# Varying a minibinder against Thoeris protein ThsB

The target was the bacterial Thoeris protein ThsB, a TIR-like domain-containing protein.

Target sequence: MARKVFFSFKYDDVQRAMNVRNSNVITGAIKSGFIDKADFEEVERKGDNAIKAWIDKQLEGTTVTVVLVGANTNKSRWVKYEIDQSIARGNGILTIDVSKIKGLDGNTTECCSLRVKGYNHYLWNNGNGRDNLGKWVEDAAVAAGK

Starting binder: DEEKERLYEEVLKLIRELAEREKKRGNKDYKFLYYGLVAGAYENFENSIEELKEVAELLKKALQ

Predicted starting complex, target first:
């Protein structure tokens, strides 16, 4: 049965995130957790509470959080919030280096040193992420007792 | 700061343009793109005008 996954990433990696998110949806190995009913106006209002509420909503029903690591992921307070909430809810967690996927600017990038202590880290390109994401997600879920 | 607020509104306009372009191209993830960028724009707006300019530059390059 497919696992519902939350993808955590910094905005400059959004194209990389879409690439990873969609690579496994076609094969049916995992189910990406995204809610289409989000209110655009609430997110555009400047306020931490609106963004946190949106993140909390996207985390509902997920069992695994995949943190996508690019050049600046360690600098995002939203990635930190997403990790903290994922730990608090008992999600499986893993990190993936996505720096070798071309981003929104058409370029690859470097990978920062962000890791989540006690959780596995993978390489998207060299680790054959397209074929292995489903296994990585399942391993994380099982490790979290899901 | 009025300059920072004006830049933020420009950034939101660029994000909407990019999301609309992706919608017209049939990209089913245009909403995912939109939300990821808005959250980042707000974070950078809170940090500094310089970091908000970085968002604007990324978006302009993506729209080329």
């Amino acid at each position: 049965m497919a696992r519902k996954v939350f993808f955590s990433f910094k905005y400059d990696d959004v194209q990389r995130a879409m690439n990873v998110r969609n690579s496994n949806v076609i094969t049916g190995a995992i189910k990406s957790g995204f809610i289409d009913k989000a209110d655009f106006e609430e997110v555009e209002r400047k306020g931490d509470n609106a963004i946190k509420a949106w993140i909390d909503k996207q985390l509902e029903g997920t069992t695994v959080t995949v943190v996508l690591v690019g050049a600046n992921t360690n600098k995002s307070r939203w990635v930190k919030y997403e990790i903290d909430q994922s730990i608090a809810r008992g999600n499986g967690i893993l990190t993936i280096d996505v720096s070798k996927i071309k981003g929104l600017d058409g370029n690859t990038t470097e990978c920062c040193s962000l890791r989540v202590k006690g959780y596995n880290h993978y390489l998207w390109n060299n680790g054959n992420g397209r074929d292995n994401l489903g296994k990585w997600v399942e391993d994380a879920a099982v490790a979290a007792g899901k | 700061d009025e300059e920072k607020e004006r830049l933020y509104e420009e950034v939101l306009k660029l994000i909407r343009e990019l999301a609309e372009r992706e919608k017209k191209r049939g990209n089913k993830d245009y909403k995912f793109l939109y939300y990821g960028l808005v959250a980042g724009a707000y974070e950078n707006f809170e940090n500094s005008i310089e970091e908000l300019k970085e968002v604007a530059e990324l978006l302009k390059k993506a729209l080329q």

All structures and outcomes here were predicted by computation, and none was measured.

## Mutant 1

The first replacement took the binder's tyrosine 42 to aspartate. This helix 2 ring had packed against the target's Lys46, Gly47, Asp48, Ile51 and Trp78. The mutant scored far below the starting design, which remained the current lead. No reliable pose emerged, possibly because nothing here compensated for the ring's lost packing.

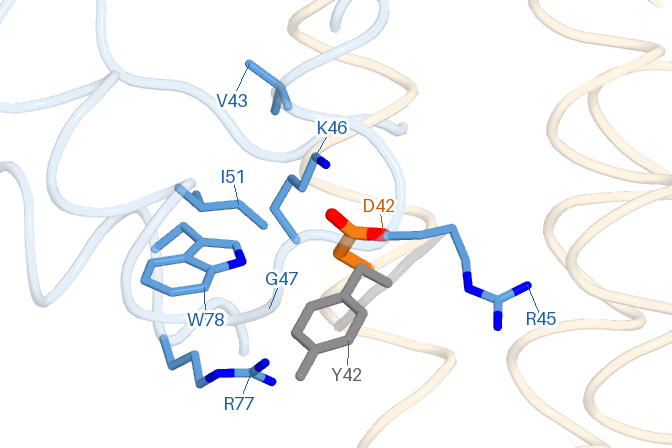
Tyrosine 42 to aspartate near Gly47, Ile51 and Trp78, with the old side chain gray, the new one orange and target residues blue. Each close-up shows one of several predicted models, with close polar atoms joined by dashes; the text follows the consensus of the predictions, so the two can differ.

## Mutant 2

Also in helix 2, asparagine 47, which grazed the target's Arg77, went to aspartate. The result fell far below the current lead. The aspartate formed a salt bridge with Arg77, while the binder's Tyr42 lost contact with target Asp48. These shifts hardly explained so large a drop.

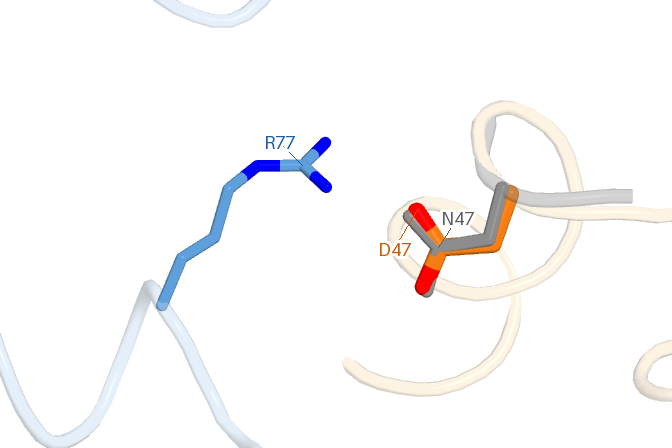
Asparagine 47 to aspartate beside target Arg77.

## Mutant 3

In helix 3, the binder's valine 55, resting on target Tyr11, was changed to methionine. This mutant scored far above the current lead and took its place. Methionine met the same ring, while the binder's Leu58 left it and Leu18 and Leu37 left target Leu104. A larger aliphatic side chain may have fitted better, though the contacts did not explain the gain.

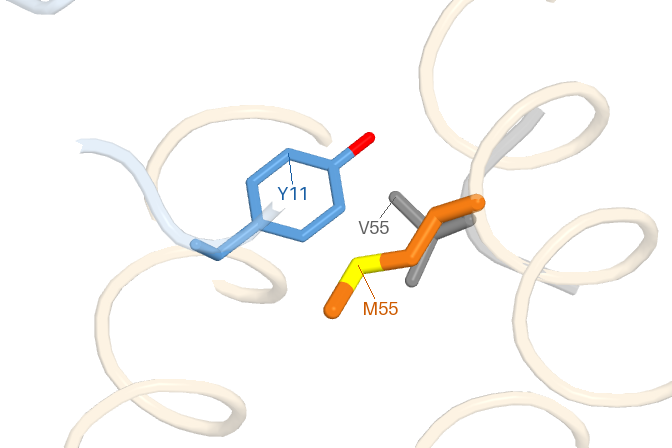
Valine 55 to methionine beside target Tyr11.

## Mutant 4

Two binder replacements came together: leucine 12 to glycine and tyrosine 35 to phenylalanine. The leucine, in helix 1, had touched target Glu44. The tyrosine, in helix 2, had packed on the target's Phe34, Phe40, Val43 and Trp54 and hydrogen-bonded to the Ala38 backbone.

The pair scored far below the current lead. Glycine made no lasting contact, and phenylalanine kept only Trp54. Glycine tends to destabilize helices and may have loosened the binder, but its effect was not isolated.

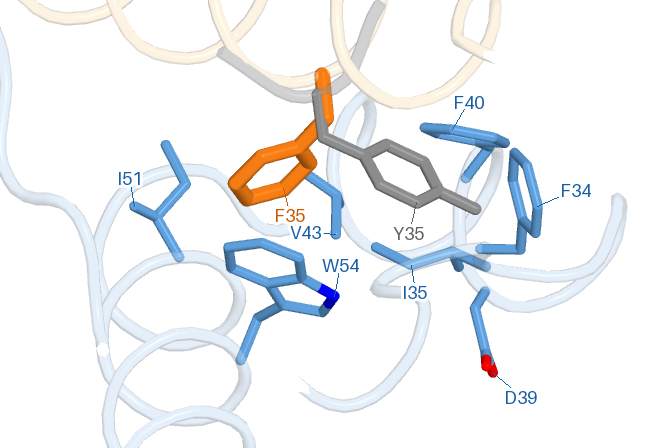
Tyrosine 35 to phenylalanine among the target's Phe34, Phe40, Val43 and Trp54.

## Mutant 5

Glycine 36 in helix 2, just within reach of the target's Phe9 and Tyr11, became tryptophan. The mutant scored level with the current lead and was not kept. The indole packed against target Phe6, Phe9, Trp54 and Glu82, so there was apparently room for it, but the extra contact brought no advantage.

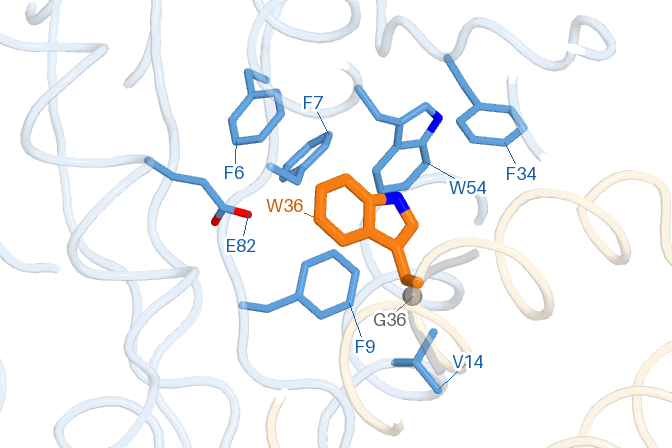
Glycine 36 to tryptophan near the target's Phe6, Phe9, Trp54 and Glu82.

## Mutant 6

This mutant combined alanine 39 to lysine with tyrosine 42 to aspartate, both in helix 2. The alanine's backbone had hydrogen-bonded to target Trp78, and the tyrosine had lain against target Gly47, Asp48, Ile51 and Trp78. Together they scored above the current lead, and both were carried forward with Met55.

Lys39 kept the backbone bond, packed along the target's Ile51, Ile55 and Trp78, and formed a salt bridge with Glu82. Asp42 touched target Ile51 and paired with Arg77, despite the like charge of nearby Asp48. The lysine's hydrocarbon stem may have supplied the packing missing in mutant 1. However, lysine was never tested alone, and Met55 had also arrived since then.

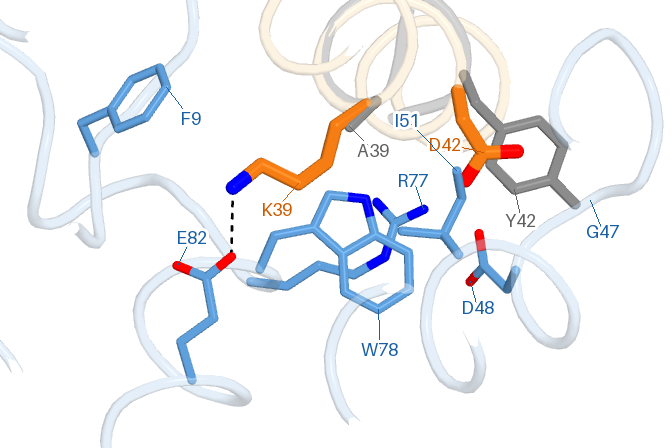
Alanine 39 to lysine and tyrosine 42 to aspartate near target Ile51, Arg77, Trp78 and Glu82.

## Mutant 7

The binder's tyrosine 34 went to phenylalanine and methionine 55 to isoleucine. The tyrosine had packed on and hydrogen-bonded to target Phe40 and Glu44, while the methionine lay on Tyr11. The mutant scored about even with the current lead, which stayed. Phenylalanine packed on target Phe40 and Val43, and isoleucine retained Tyr11, suggesting that the hydroxyl was dispensable in this combination.

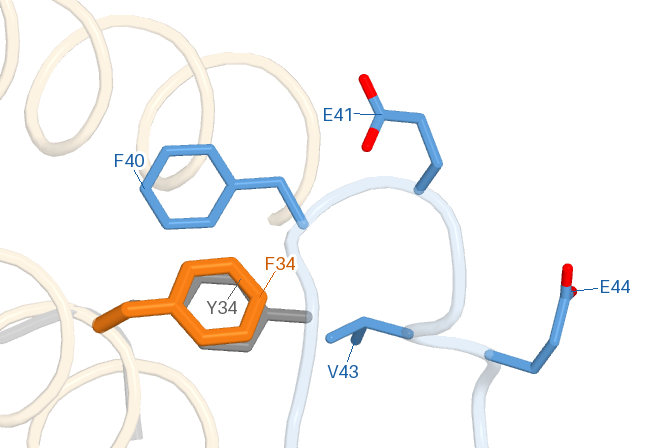
Tyrosine 34 to phenylalanine near target Phe40, Val43 and Glu44.

## Mutant 8

In helix 3, glutamate 51, which only brushed target Tyr11, was changed to alanine. This scored much like the current lead and was not adopted. Alanine had no consistent target contact, so the glutamate had probably contributed little.

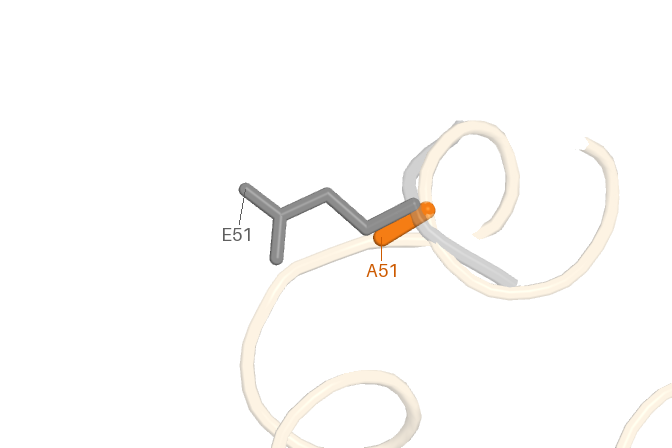
Glutamate 51 to alanine, with no target residue close enough to draw.

## Mutant 9

Next came aspartate 29 to glutamine and leucine 33 to valine. The aspartate, in a binder loop, had touched target Met18 and formed a salt bridge with Arg21; the leucine, in helix 2, had packed on Val14 and Met18.

The mutant scored below the current lead. Glutamine hydrogen-bonded to target Arg21 and Asn22, and valine kept leucine's partners, but the binder's Phe32 lost Met18. Either the missing charge or altered hydrophobic packing could have been responsible.

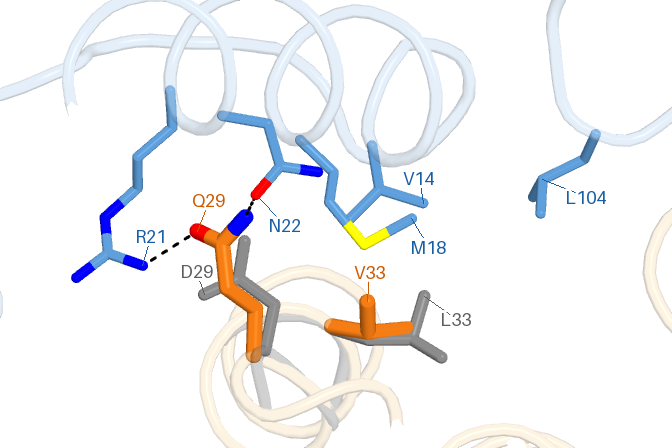
Aspartate 29 to glutamine and leucine 33 to valine near target Val14, Met18, Arg21 and Asn22.

## Mutant 10

Tyrosine 35 to phenylalanine was now paired with asparagine 44 to serine. The binder's tyrosine lay among target Phe34, Ala38, Phe40, Val43 and Trp54, and its asparagine skimmed Tyr11. The mutant scored on a par with the current lead and was set aside.

Phenylalanine kept all that packing without the hydrogen bond to Ala38, and serine still skimmed Tyr11. The ring therefore seemed more important than its hydroxyl. This cast suspicion on the glycine in mutant 4, although the backgrounds differed.

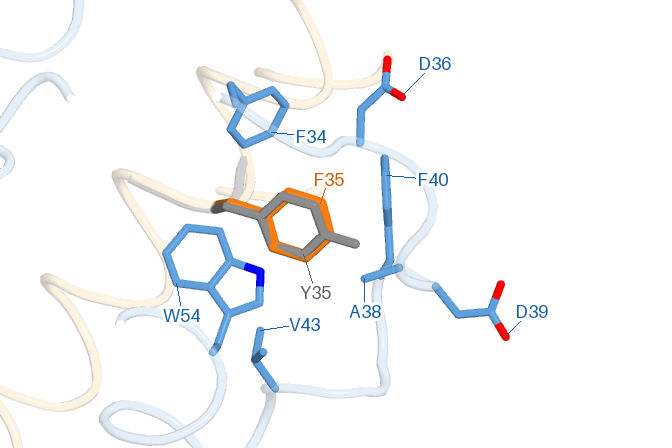
Tyrosine 35 to phenylalanine amid target Phe34, Ala38, Phe40, Val43 and Trp54.

## Mutant 11

Here the binder's tyrosine 35 went to asparagine and leucine 58 to phenylalanine. The tyrosine had occupied the same aromatic cluster, while the leucine, in helix 3, had touched target Asp12, Leu104 and Asp105. The pair came in below the current lead. Phenylalanine kept those partners and added Tyr11, but asparagine reached only target Trp54. A small polar group probably filled the cluster poorly, though neither replacement was tested separately.

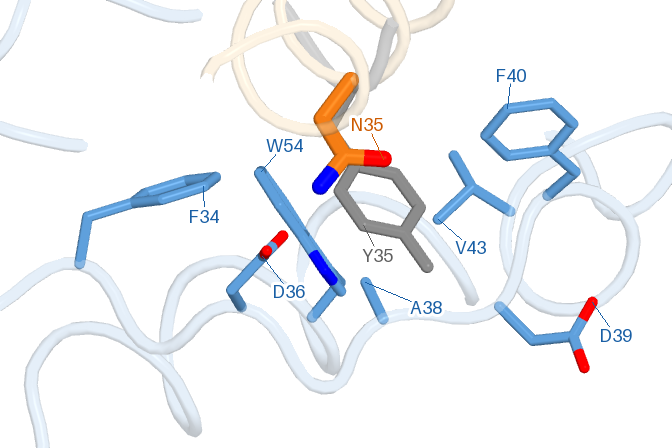
Tyrosine 35 to asparagine near target Phe34, Phe40, Val43 and Trp54.

## Mutant 12

The binder's tyrosine 8 was changed to aspartate and tyrosine 35 to methionine. The first had rested on target Arg45, the second in the cluster around Phe40 and Trp54. This mutant scored far below the current lead.

The pose shifted, leaving aspartate without a steady partner and methionine against target Phe6 and Gln58. Helix 1 also lost its salt bridges to target Glu44 and Arg45. Either ring, or both, may have helped position the binder.

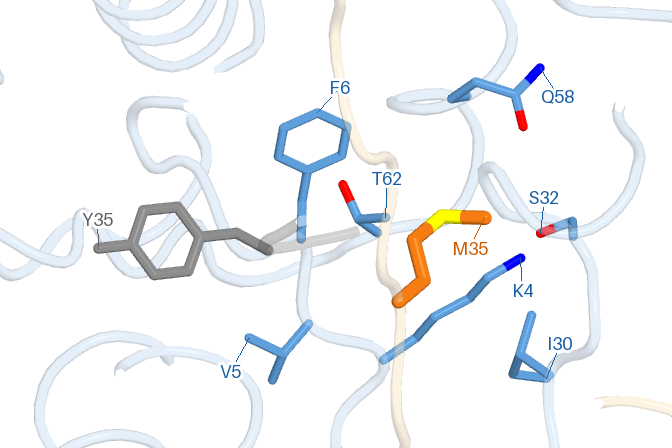
Tyrosine 35 to methionine near target Phe6 and Gln58, with the old binder laid onto the new pose.

## Mutant 13

In helix 2, leucine 37 became arginine and aspartate 42 became glutamate. The leucine had packed on target Tyr11 and Val14, and the aspartate had touched Ile51 and paired with Arg77. The combination scored far below the current lead.

Arginine kept target Val14 and hydrogen-bonded to Gln15 but lost Tyr11. Glutamate kept its salt bridge and reached target Gly47 and Trp78. Placing a charge on a hydrophobic patch was one plausible cost; the longer acid may also have disturbed its neighbours.

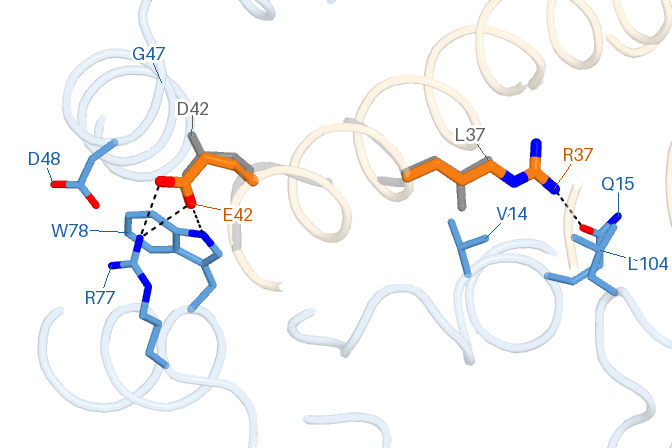
Leucine 37 to arginine and aspartate 42 to glutamate, with target Val14, Gln15, Arg77 and Trp78.

## Mutant 14

Helix 1 received tyrosine 8 to alanine and arginine 16 to leucine. The tyrosine had lain against target Arg45, and the arginine had formed a salt bridge with Glu44. The mutant landed far below the current lead, with no dependable pose. Removing both ring and charge probably weakened the predicted hold on this target loop, but their shares could not be separated.

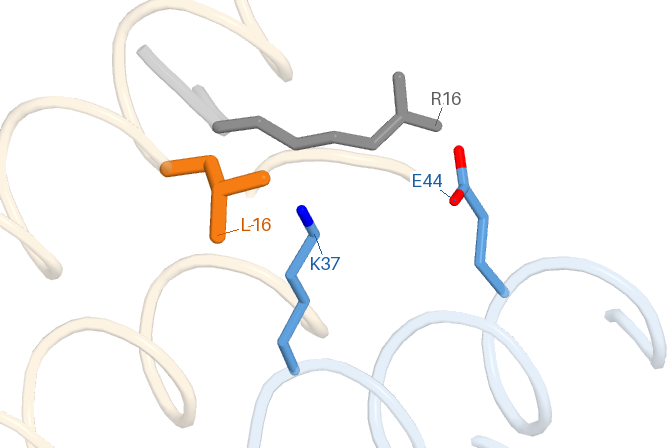
Arginine 16 to leucine near target Lys37 and Glu44.

## Mutant 15

Glycine 40 in helix 2, in marginal contact with target Tyr11, went to aspartate. It scored far below the current lead. The aspartate packed on Tyr11 and hydrogen-bonded to its backbone, but the binder's Asp42 lost its salt bridge to target Arg77, and Glu43 its hydrogen bond to Ser76. The added side chain may have nudged the helix away from that surface.

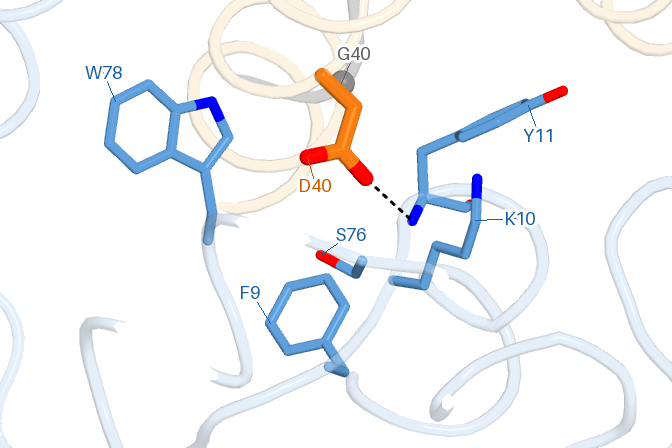
Glycine 40 to aspartate near target Tyr11, Ser76 and Trp78.

## Mutant 16

The binder's leucine 37 became isoleucine and glutamate 43 became asparagine. The leucine had contacted target Tyr11 and Val14; the glutamate had packed along Ser76, Arg77 and Trp78, hydrogen-bonding to Ser76 and the Arg77 backbone.

The result was far below the current lead. Isoleucine retained only Val14, asparagine made no stable contact, and the binder's Asn47 lost its hydrogen bond to Arg77. Both glutamate's polar network and leucine's shape may have mattered.

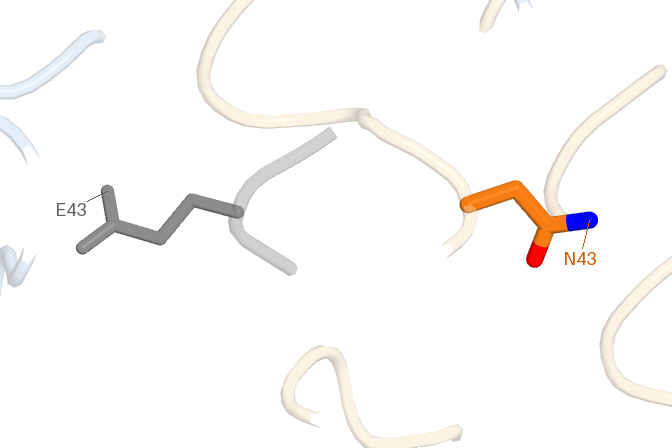
Glutamate 43 to asparagine, with the old binder laid onto the new pose and no target residue close enough to draw.

## Mutant 17

Lysine 28, a binder loop residue without a steady target partner, went to methionine, and methionine 55, on target Tyr11, went to tyrosine. The mutant scored far below the current lead. Position 28 stayed free and the new ring still met Tyr11, but distant contacts loosened, including binder Glu9 with target Arg45. The bulkier ring may have shifted the binder, though the loop replacement could have contributed.

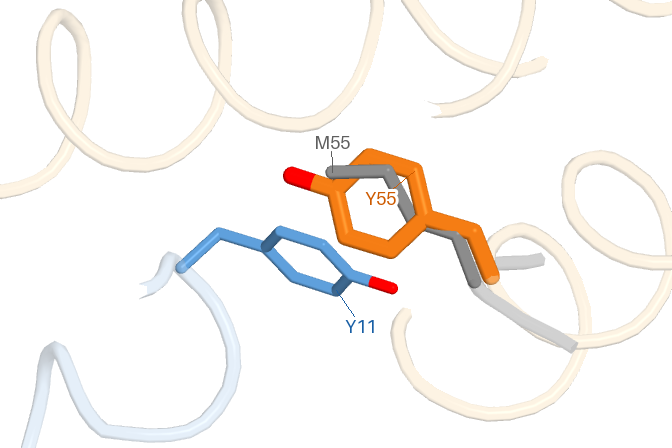
Methionine 55 to tyrosine beside target Tyr11.

## Mutant 18

In helix 2, leucine 33 went to tryptophan and glutamate 43 to tyrosine. The leucine had covered target Val14 and Met18, and the glutamate had hydrogen-bonded to Ser76 and Arg77. These replacements scored far below the current lead.

Tryptophan kept leucine's partners, while tyrosine packed on target Arg77 and Trp78 without the hydrogen bonds. As in mutant 16, losing those bonds was a likely cost, although tryptophan's bulk could not be excluded.

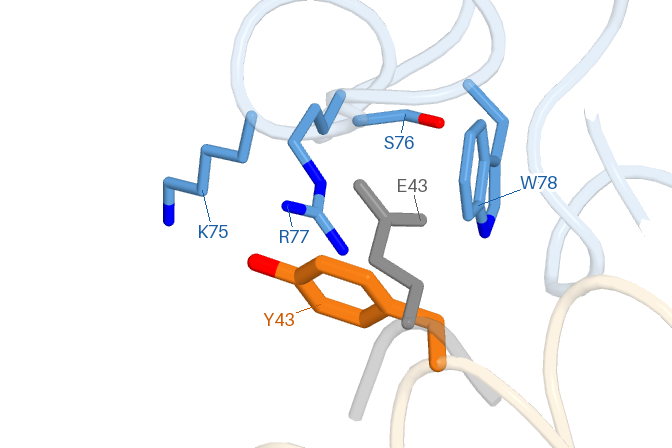
Glutamate 43 to tyrosine near target Ser76, Arg77 and Trp78.

## Mutant 19

The binder's leucine 33 was changed to isoleucine and glutamate 46 to arginine. The leucine had packed on target Val14 and Met18; the glutamate had touched Arg77, close to the like-charged Asp48. The mutant scored below the current lead.

Isoleucine kept the same partners. Arginine formed a salt bridge with target Asp48 but sat near Arg77, which lost its salt bridge to binder Asp42. The charge reversal may have traded one repulsion for another, though isoleucine's part was unresolved.

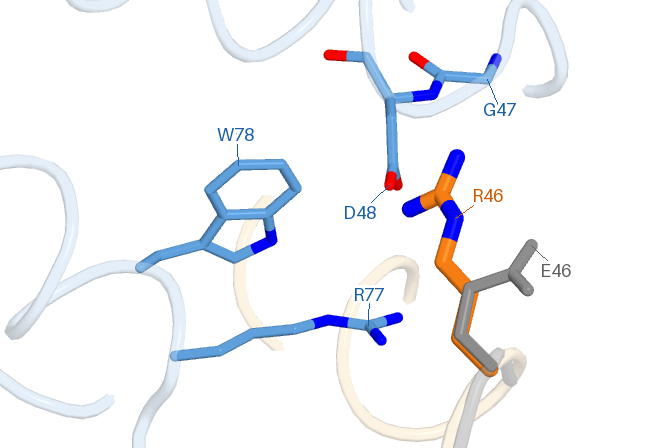
Glutamate 46 to arginine near target Asp48 and Arg77.

## What the predictions favor

The best design was mutant 6, carrying alanine 39 to lysine, tyrosine 42 to aspartate and valine 55 to methionine. It scored far above the start, with a confidently predicted interface.

Final binder: DEEKERLYEEVLKLIRELAEREKKRGNKDYKFLYYGLVKGADENFENSIEELKEMAELLKKALQ

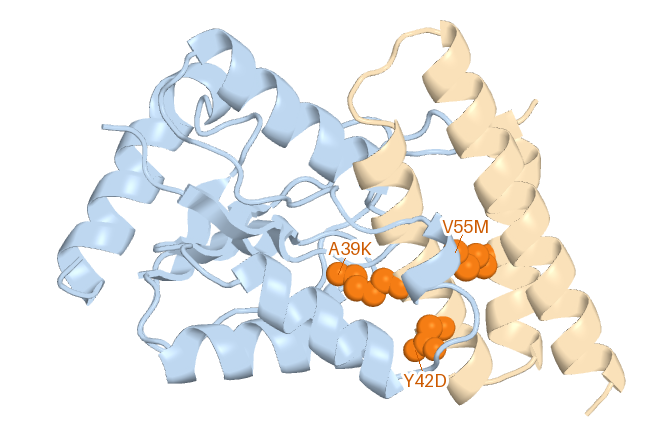
The final complex, with the target pale blue, the binder pale orange and the side chains that differ from the start as orange spheres.

Helix 2 carried most of the modelled interface. Along its hydrophobic stretch, the predictions favored aromatic rings at binder positions 34 and 35 against target Phe40 and Val43, with hydroxyls apparently optional. Leucines at 33 and 37 suited target Val14, with Met18 and Tyr11 as their respective other partners. Binder Phe32 packed on target Phe9 and Phe34 but was never varied.

Farther along, they favored binder Lys39 reaching past target Trp78 to Glu82, Asp42 facing Arg77 when Lys39 and Met55 were present, and Glu43 hydrogen-bonding to Ser76 and Arg77. Helix 3 did best with a sizeable aliphatic residue at 55 against target Tyr11, methionine being the clearest case. Paired replacements also argued for keeping binder Tyr8, Leu12 and Arg16 against target Glu44 and Arg45, and Asp29 opposite Arg21.

The predictions disfavored aspartate at binder position 40 or 47, and at 42 on its own. Less certainly, they argued against glycine at 12, a nonaromatic residue at 35, arginine at 37 or 46, and tyrosine at 55. A new contact or salt bridge did not by itself improve a design, particularly when established contacts were lost.